# Varying a nanobody against GINS protein PSF1

The target is DNA replication complex GINS protein PSF1, isoform X1.

Target sequence: MFCEKAMELVRELHRAPEGQLPAFNEDGLRQVLEEMKALYEQNQSDVNEAKSAGRGDLIPTVKFRHCALLRNRRCTIAYLYDRLLRIRALRWEYGSVLPNSLRFHMSAEETEWFNHYKKSLATYMRSLGGDEGLDITQDVKPPKSLYIEHHLP

Starting nanobody, numbered sequentially along the chain: QVQLVESGGGVVQPGRSLRLSCAASGFILNDYHLGWYRQAPGKQRELVARILRGTDDTNYADSVKGRFTISRDNSKNTMYLQMNSLKPEDTAVYYCAAHLLLGLGGFDFHWGQGTQVTVSS

Folding the sequences together gives this model.
Amino acid sequence: MFCEKAMELVRELHRAPEGQLPAFNEDGLRQVLEEMKALYEQNQSDVNEAKSAGRGDLIPTVKFRHCALLRNRRCTIAYLYDRLLRIRALRWEYGSVLPNSLRFHMSAEETEWFNHYKKSLATYMRSLGGDEGLDITQDVKPPKSLYIEHHLP
Amino acid sequence: QVQLVESGGGVVQPGRSLRLSCAASGFILNDYHLGWYRQAPGKQRELVARILRGTDDTNYADSVKGRFTISRDNSKNTMYLQMNSLKPEDTAVYYCAAHLLLGLGGFDFHWGQGTQVTVSS
Repeated sequence: MFCEKAMELVRELHRAPEGQLPAFNEDGLRQVLEEMKALYEQNQSDVNEAKSAGRGDLIPTVKFRHCALLRNRRCTIAYLYDRLLRIRALRWEYGSVLPNSLRFHMSAEETEWFNHYKKSLATYMRSLGGDEGLDITQDVKPPKSLYIEHHLP
Repeated sequence: QVQLVESGGGVVQPGRSLRLSCAASGFILNDYHLGWYRQAPGKQRELVARILRGTDDTNYADSVKGRFTISRDNSKNTMYLQMNSLKPEDTAVYYCAAHLLLGLGGFDFHWGQGTQVTVSS
């Protein structure tokens, strides 16, 4: 059944209370992306055959796989985005140094994003407060934009 | 043509050390996030240590922190896992991995074939 792993990624995350970050499900994400690749390749092949061999009977199956691709993409984006929101909140709660257990729950890509986020925030705070800077994490919400979101169409 | 090859596994006594090596061919390790994983019999494969691509930012599982050290030698396109103070619970097949999320293009994952590490009296 298509999209089963993608839906499980989202359910796994939603079972965790807000403010908690479960370990990144790298194997689950890999399986979802492999399913998406297979769906795309099967659709490319069937579209080519429908055009070249007059196999219009393949078009309903192509449409079904396309819907599965869209659902898989939406679930993947929801999983990644909600995790980034939780990680962004951790910067504001814990400061720039997270406990090791939380860092180990983050993917390498999430950790890379967090490192860039905290550097950008520190640079911005220094620009506001002259020589000593200004720590805005005490009283303001984090910015809404996320690094990973612009890698998804 | 793209591959990771582990070496350095073996049978050792508790308290001893091993150094695992993972040589890459067909791609540049420094462009990828790097990690060592292990899988003991009857257990799921688990992340042991990692380095973020292009940096010295490392992270370790609590069970190995202070005992294991991951490193990368860009001139040899090789990564290492120095395992000190080995315990029987460290017995597993160890896998090196290099990965990078390619957005909708998928995960670009490269795994080694694994090397057995056995710690027994």

All structures and outcomes here are computed rather than measured, so real binding may differ.

## Round 1: R50Y + F109L

The binder's Arg50, in CDR2, hydrogen-bonds to target Thr111 and to the backbone of Arg103 and Met106. Phe109, in CDR3, rests against target Glu26 and Arg30. With tyrosine and leucine in their places, the variant is a poorer predicted binder, and the starting design remains the parent.

No reliable pose emerges, so the new contacts are unknown. Tyrosine probably cannot reproduce arginine's spread of hydrogen bonds, and leucine offers less surface than phenylalanine. Either could be responsible.

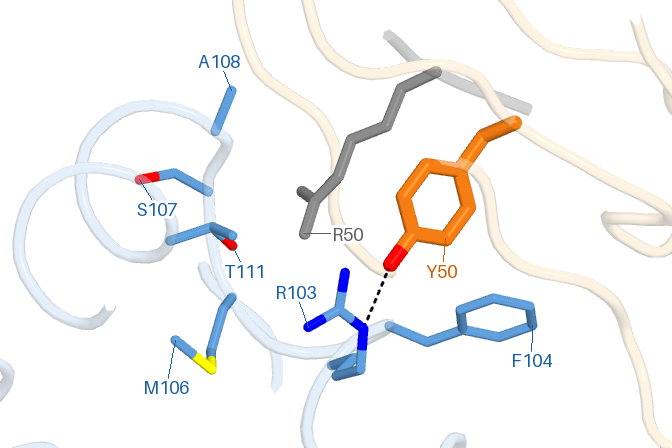
R50Y near target Arg103, Met106 and Thr111, with the old side chain in gray, the new one in orange and target residues in blue. Dashes in these pictures mark polar contacts in a single prediction; the text goes by what most predictions agree on, which may be fewer bonds.

## Round 2: L52W + D57L

Both replacements fall in CDR2, where Leu52 lies against target Ala108 and Thr111, and Asp57 makes a salt bridge with target Arg103 and a hydrogen bond to Asn115. The pair is predicted to diminish binding and is set aside.

The variant's placement is uncertain. Leucine at 57 can make neither of aspartate's polar interactions, while tryptophan may be too bulky to sit against the target helix.

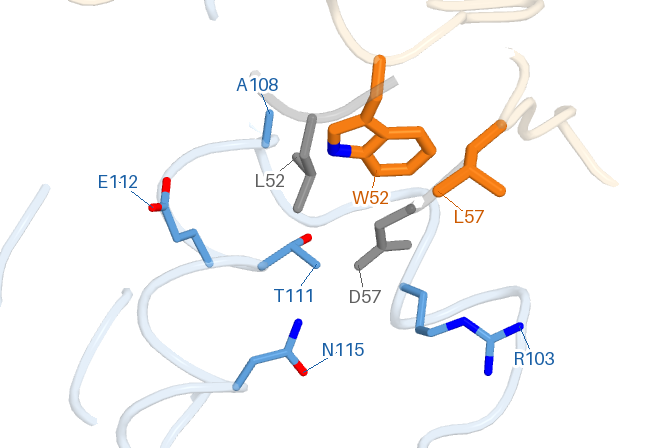
L52W + D57L beside target Arg103, Ala108, Thr111 and Asn115.

## Round 3: L101F + F107Y

In CDR3, Leu101 touches target Glu109 and hydrogen-bonds to it through its own backbone. The binder's Phe107 lies across target Leu29, Arg30 and Leu33. This variant is predicted to bind more tightly and becomes the parent.

Phe101 keeps the Glu109 interactions and also reaches target Leu29, Leu33 and Leu80, while Tyr107 settles against target Glu26 and Leu29. Elsewhere, binder Arg50 gains contact with target Ala108, and binder Lys65 hydrogen-bonds to target Asn100. Covering a leucine patch with an aromatic ring is a plausible source of the gain, although neither replacement is tested alone.

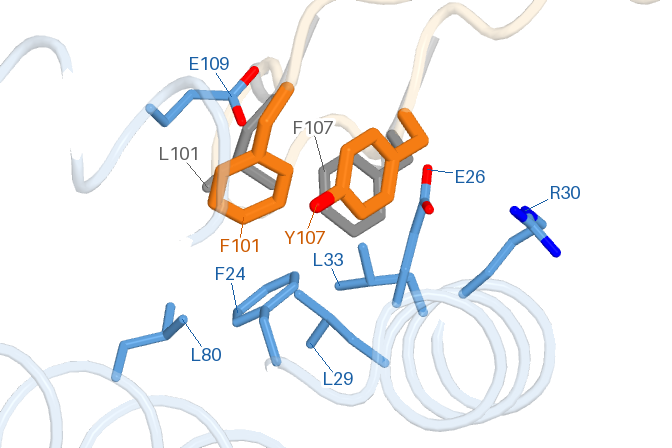
L101F + F107Y among target Glu26, Leu29, Leu33, Leu80 and Glu109.

## Round 4: L52W + R53F

Tryptophan again replaces Leu52, which contacts target Ala108 and Thr111. Its CDR2 neighbor Arg53, salt-bridged to target Glu112, becomes phenylalanine. The result is a far poorer predicted binder, and the parent stands.

There is no dependable pose to inspect. Phenylalanine cannot pair with glutamate's charge, and adjacent bulky rings may also crowd the helix.

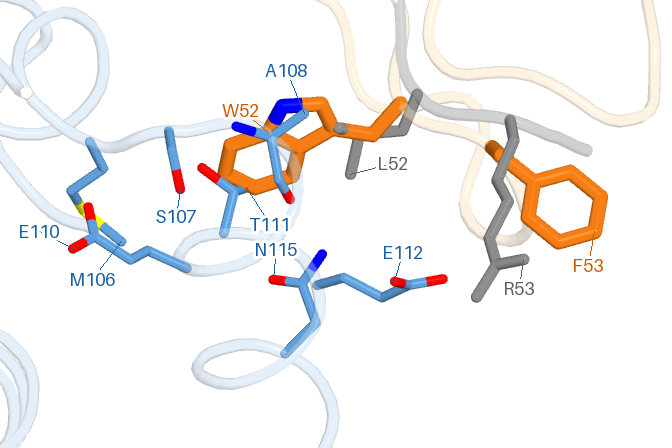
L52W + R53F overlaid on the parent's pose, near target Ala108, Thr111 and Glu112.

## Round 5: H33I + R50N

His33, in CDR1, sits against target Ala108 and Glu112. The binder's Arg50 also touches Ala108, besides bonding to target Thr111 and the backbone of Arg103 and Met106. Replacing both is predicted to destabilize the complex greatly, so neither change is kept.

The binding geometry is unresolved. Asparagine can form hydrogen bonds but is probably too short to span arginine's partners, and branched isoleucine may fit badly where a flat ring sat.

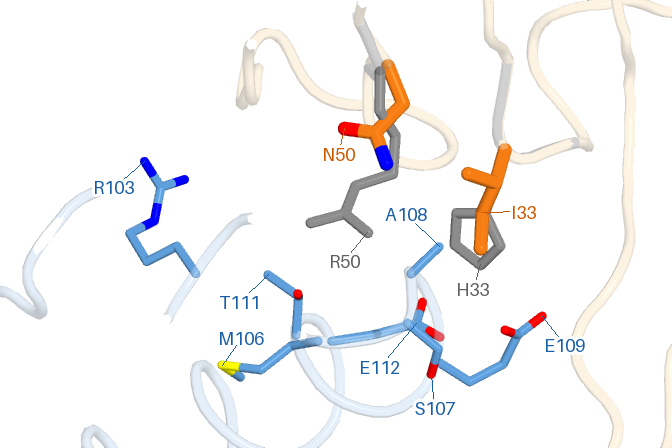
H33I + R50N overlaid on the parent's pose, near target Met106, Ala108, Thr111 and Glu112.

## Round 6: R50S + R53H

This round exchanges two CDR2 arginines: Arg50, which bonds to the target backbone and Thr111, and Arg53, which pairs with target Glu112. The variant is predicted to bind much more weakly and is dropped.

It cannot be placed with confidence. Both new side chains are shorter, and neither is reliably positive, so lost reach and charge are likely causes.

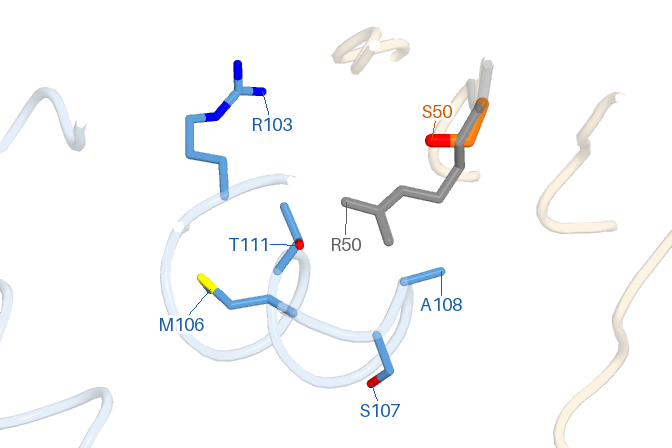
R50S overlaid on the parent's pose, near target Arg103, Met106 and Thr111.

## Round 7: H99S + F109Y

In CDR3, His99 only grazes target Glu26, Ala108 and Glu109, while Phe109 leans on target Glu26. Together, the replacements are predicted to boost binding, and both pass into the new parent.

Tyr109 keeps the packing and adds a hydrogen bond to Glu26, as binder framework residue Tyr37 loses its own bond to that glutamate. Ser99 has no consistent target contact. A tyrosine hydroxyl suits a carboxylate and may explain the gain, but the smaller residue at 99 could also help the loop settle.

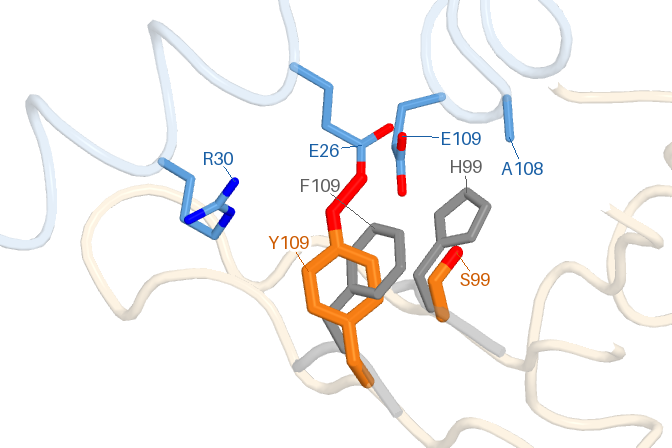
H99S + F109Y with target Glu26, Arg30, Ala108 and Glu109.

## Round 8: D57H + Y109N

Histidine replaces Asp57, the CDR2 partner of target Arg103 and Asn115. Asparagine replaces the binder's Tyr109, which packs against and bonds to target Glu26. Predicted binding is sharply diminished, leaving the parent unchanged.

Without a trustworthy pose, chemistry offers two guesses: histidine lacks the negative charge that complements Arg103, and asparagine lacks the length and broad face that tyrosine presents to Glu26.

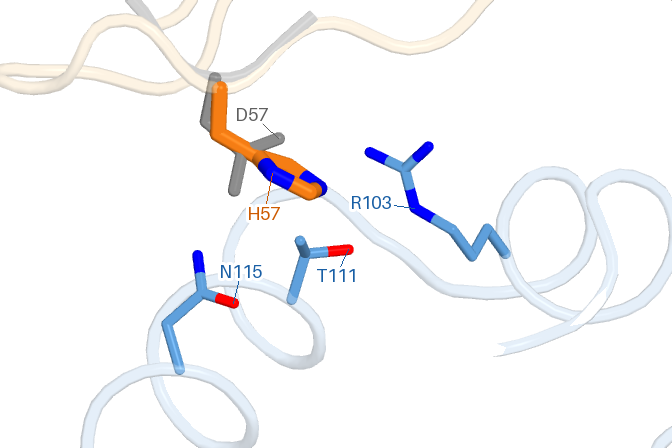
D57H overlaid on the parent's pose, near target Arg103, Thr111 and Asn115.

## Round 9: Y107G

Tyr107 in CDR3 rests on target Glu26 in the current parent, and glycine removes its side chain entirely. This single replacement gives a much poorer predicted binder, so tyrosine stays.

No clear bound arrangement is found. The ring's packing probably matters, and glycine may also loosen the loop that positions binder Phe101 and Tyr109.

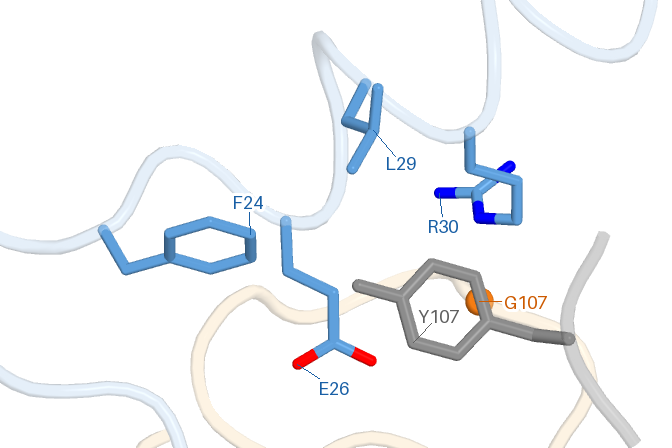
Y107G overlaid on the parent's pose, near target Phe24, Glu26, Leu29 and Arg30.

## Round 10: L100D + D108N

These replacements move a negative charge within CDR3. Leu100 just brushes target Glu109, and the binder's Asp108 has no persistent target contact. The combination is predicted to destabilize the complex severely and is not adopted.

The old contacts do little to explain this, and the new pose is uncertain. Asp100 might repel target Glu109, or either change might reshape the loop.

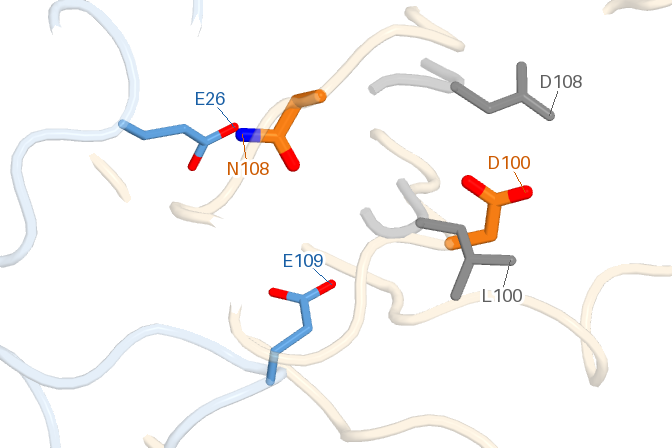
L100D + D108N overlaid on the parent's pose, near target Glu26 and Glu109.

## Round 11: L29F + L100D

The binder's own Leu29, in CDR1, makes no lasting contact with the target. It becomes phenylalanine, while aspartate again replaces Leu100 at the edge of target Glu109. This variant is predicted to bind far more weakly, and the parent is retained.

Again the placement is unreliable. Sharing L100D with the previous round casts suspicion on an acid near Glu109, though an effect of Phe29 on CDR1 cannot be excluded.

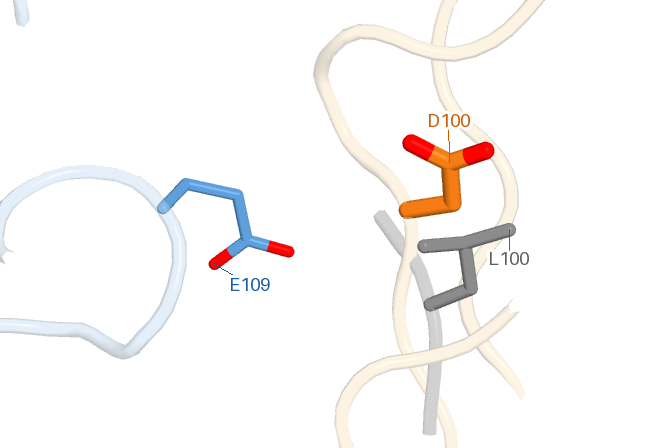
L100D beside target Glu109.

## Round 12: L52R + Y109D

In the parent, CDR2's Leu52 contacts target Ala108, Thr111 and Glu112, and CDR3's Tyr109 hydrogen-bonds to target Glu26. Putting charges at both positions is predicted to diminish binding greatly, and the variant is discarded.

No convincing pose results. Asp109 would bring like charges together at Glu26 while giving up the ring. Arg52 could in principle pair with target Glu112, but may suit the packing site less well than leucine.

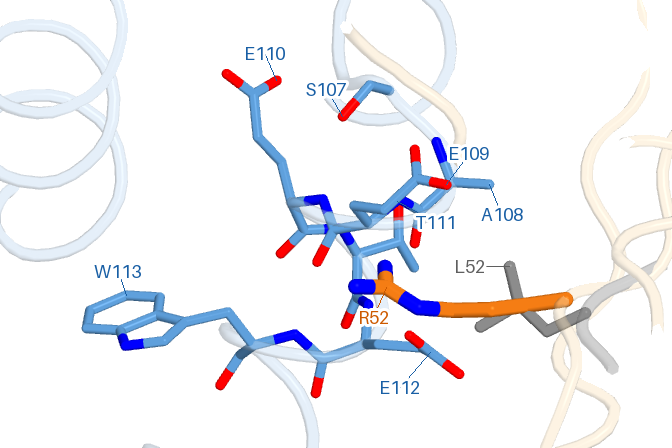
L52R overlaid on the parent's pose, near target Ala108, Thr111 and Glu112.

## Round 13: T58I

Thr58 in CDR2 uses its backbone to hydrogen-bond to target Arg103. Isoleucine keeps threonine's branching but has no hydroxyl. The variant is a poorer predicted binder, so Thr58 remains.

Ile58 makes only glancing contact with Arg103, and the binder's neighboring Asn59 loses its hydrogen bond to the Arg103 backbone. The replacement seems to shift this stretch of CDR2, suggesting that even a backbone contact can depend on the side chain.

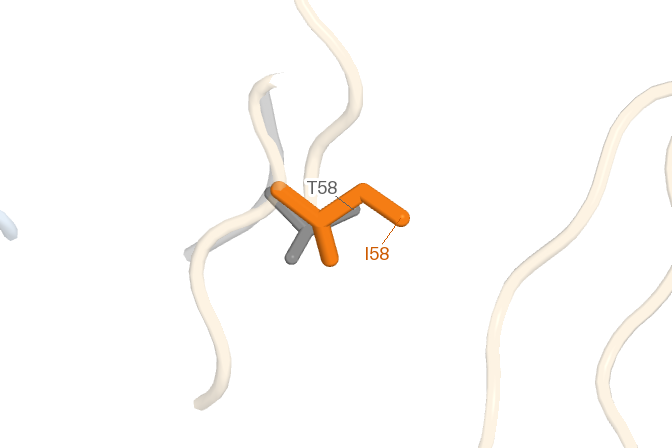
T58I in the binder, with no target residue near enough to be drawn.

## Round 14: H33Y

Tyrosine puts a larger aromatic side chain in place of CDR1's His33, which lies against target Ala108 and Glu112. Much weaker binding is predicted, and histidine is kept.

The new contacts cannot be assigned reliably. Aromatic character alone appears insufficient here, perhaps because the helix leaves no room for tyrosine's extra length.

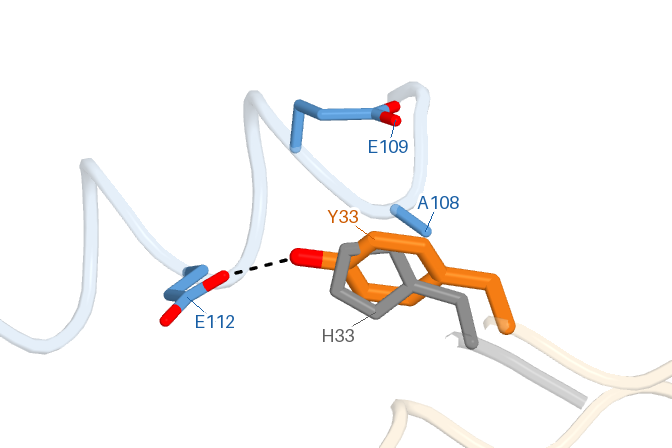
H33Y beside target Ala108, Glu109 and Glu112.

## Round 15: H33R

The same His33, next to target Ala108 and Glu112, now becomes a positively charged arginine. This is predicted to destabilize the complex markedly, and the parent carries on.

Despite the nearby acid, no well-defined pose appears. With tyrosine also faring badly, as does isoleucine in a paired change, the likeliest reading is that this site favors histidine's compact, flat shape.

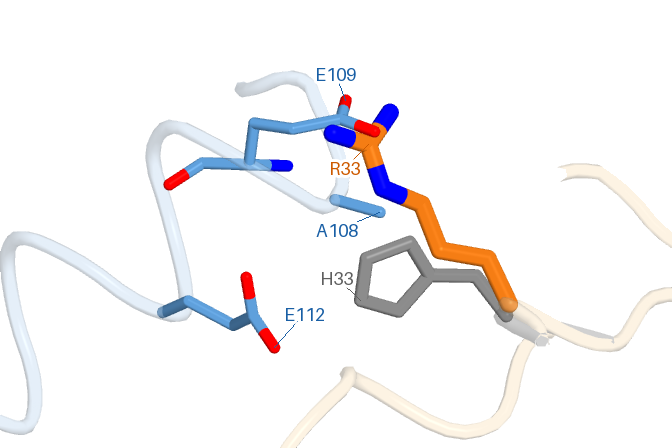
H33R overlaid on the parent's pose, near target Ala108, Glu109 and Glu112.

## Round 16: D57Q

Asp57 in CDR2 forms a salt bridge with target Arg103 and a hydrogen bond with Asn115. Glutamine is also polar, but neutral and longer. The variant is a far poorer predicted binder and goes no further.

Although its pose is uncertain, this round isolates position 57. Leucine, histidine and glutamine all remove the charge and add bulk, so a short acid facing Arg103 is probably what matters.

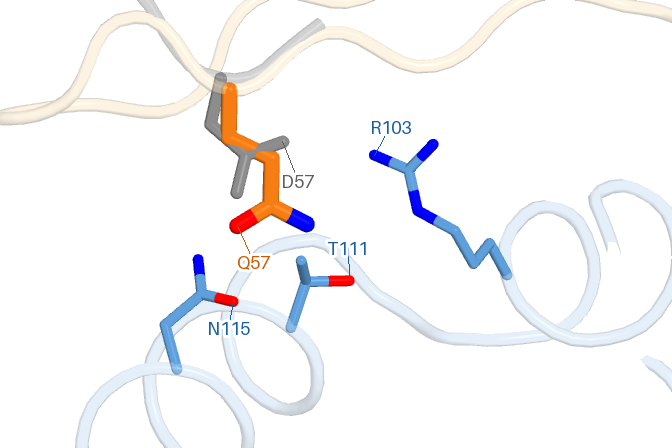
D57Q overlaid on the parent's pose, near target Arg103, Thr111 and Asn115.

## Round 17: N59V

Asn59 in CDR2 hydrogen-bonds to the backbone of target Arg103 and lies against Arg103 and Phe104. Valine is similar in size but nonpolar. The replacement is predicted to stabilize the complex, and this variant takes over as parent.

Val59 retains both packing contacts and gives up the hydrogen bond. A hydrophobic side chain may suit the Phe104 ring and the aliphatic stem of Arg103 better, avoiding the cost of stripping water from an amide.

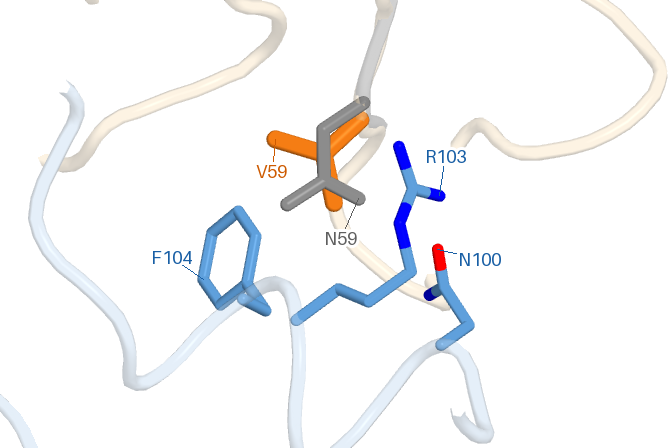
N59V with target Asn100, Arg103 and Phe104.

## Round 18: L100D + F101L

In CDR3, Leu100 lightly touches target Glu109. The binder's Phe101 contacts target Leu29, Leu33 and Glu109, with a backbone hydrogen bond to that glutamate. Changing them to aspartate and leucine is predicted to diminish binding steeply, so the parent is kept.

Asp100 finds no steady partner. Leu101 still touches Glu109 but lacks the hydrogen bond and the leucine contacts, and binder Arg53 stops packing against target Glu112. These losses suggest that the ring is useful, but every variant with L100D fares badly, so the blame cannot be divided.

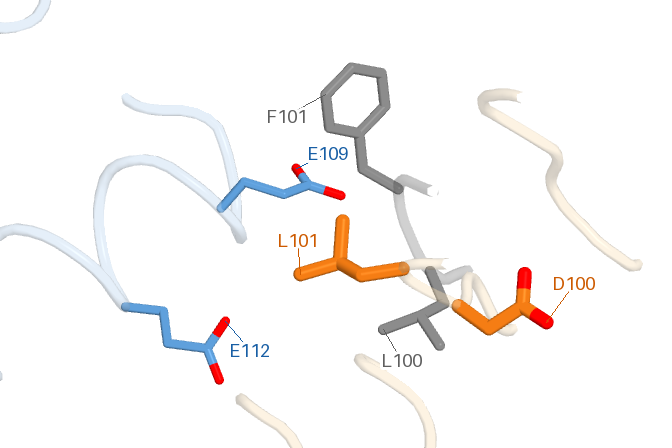
L100D + F101L near target Glu109 and Glu112, with the parent overlaid on the variant's pose.

## The best design

The round 17 variant ranks highest, carrying H99S + L101F + F107Y + F109Y in CDR3 and N59V in CDR2. It is a far better predicted binder than the starting design, with moderate confidence in its modelled interface.

Final sequence: QVQLVESGGGVVQPGRSLRLSCAASGFILNDYHLGWYRQAPGKQRELVARILRGTDDTVYADSVKGRFTISRDNSKNTMYLQMNSLKPEDTAVYYCAASLFLGLGGYDYHWGQGTQVTVSS

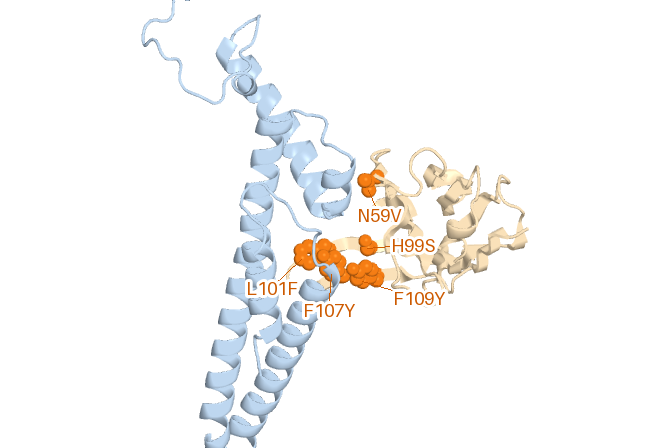
The whole final complex, with the target in pale blue, the binder in pale orange and side chains that differ from the start as orange spheres.

## What this target wants from a binder

Along target residues Arg103 to Asn115, the predictions favor matched charges and closely fitting side chains. The binder supplies Asp57 for target Arg103, Arg53 for Glu112, and Arg50 for Thr111 and the Met106 backbone. Its His33 and Leu52 fit around target Ala108, its Thr58 supports a backbone bond to Arg103, and its small, nonpolar Val59 joins framework Leu47 and Ala61 against target Phe104. Single replacements support the preferences at 33, 57, 58 and 59, whereas those at 50, 52 and 53 rest on paired changes.

In CDR3, the predictions favor aromatic rings: Phe101 against target Leu29 and Leu33, Tyr107 against target Glu26 and Leu29, and Tyr109 hydrogen-bonded to Glu26.

They disfavor enlarging the binder's His33, neutralizing Asp57, putting isoleucine at 58 or stripping the side chain from 107. Paired changes also argue, less directly, against losing the arginines at 50 and 53, adding bulk at 52, and placing aspartate at 100 or 109, close to the target's glutamates.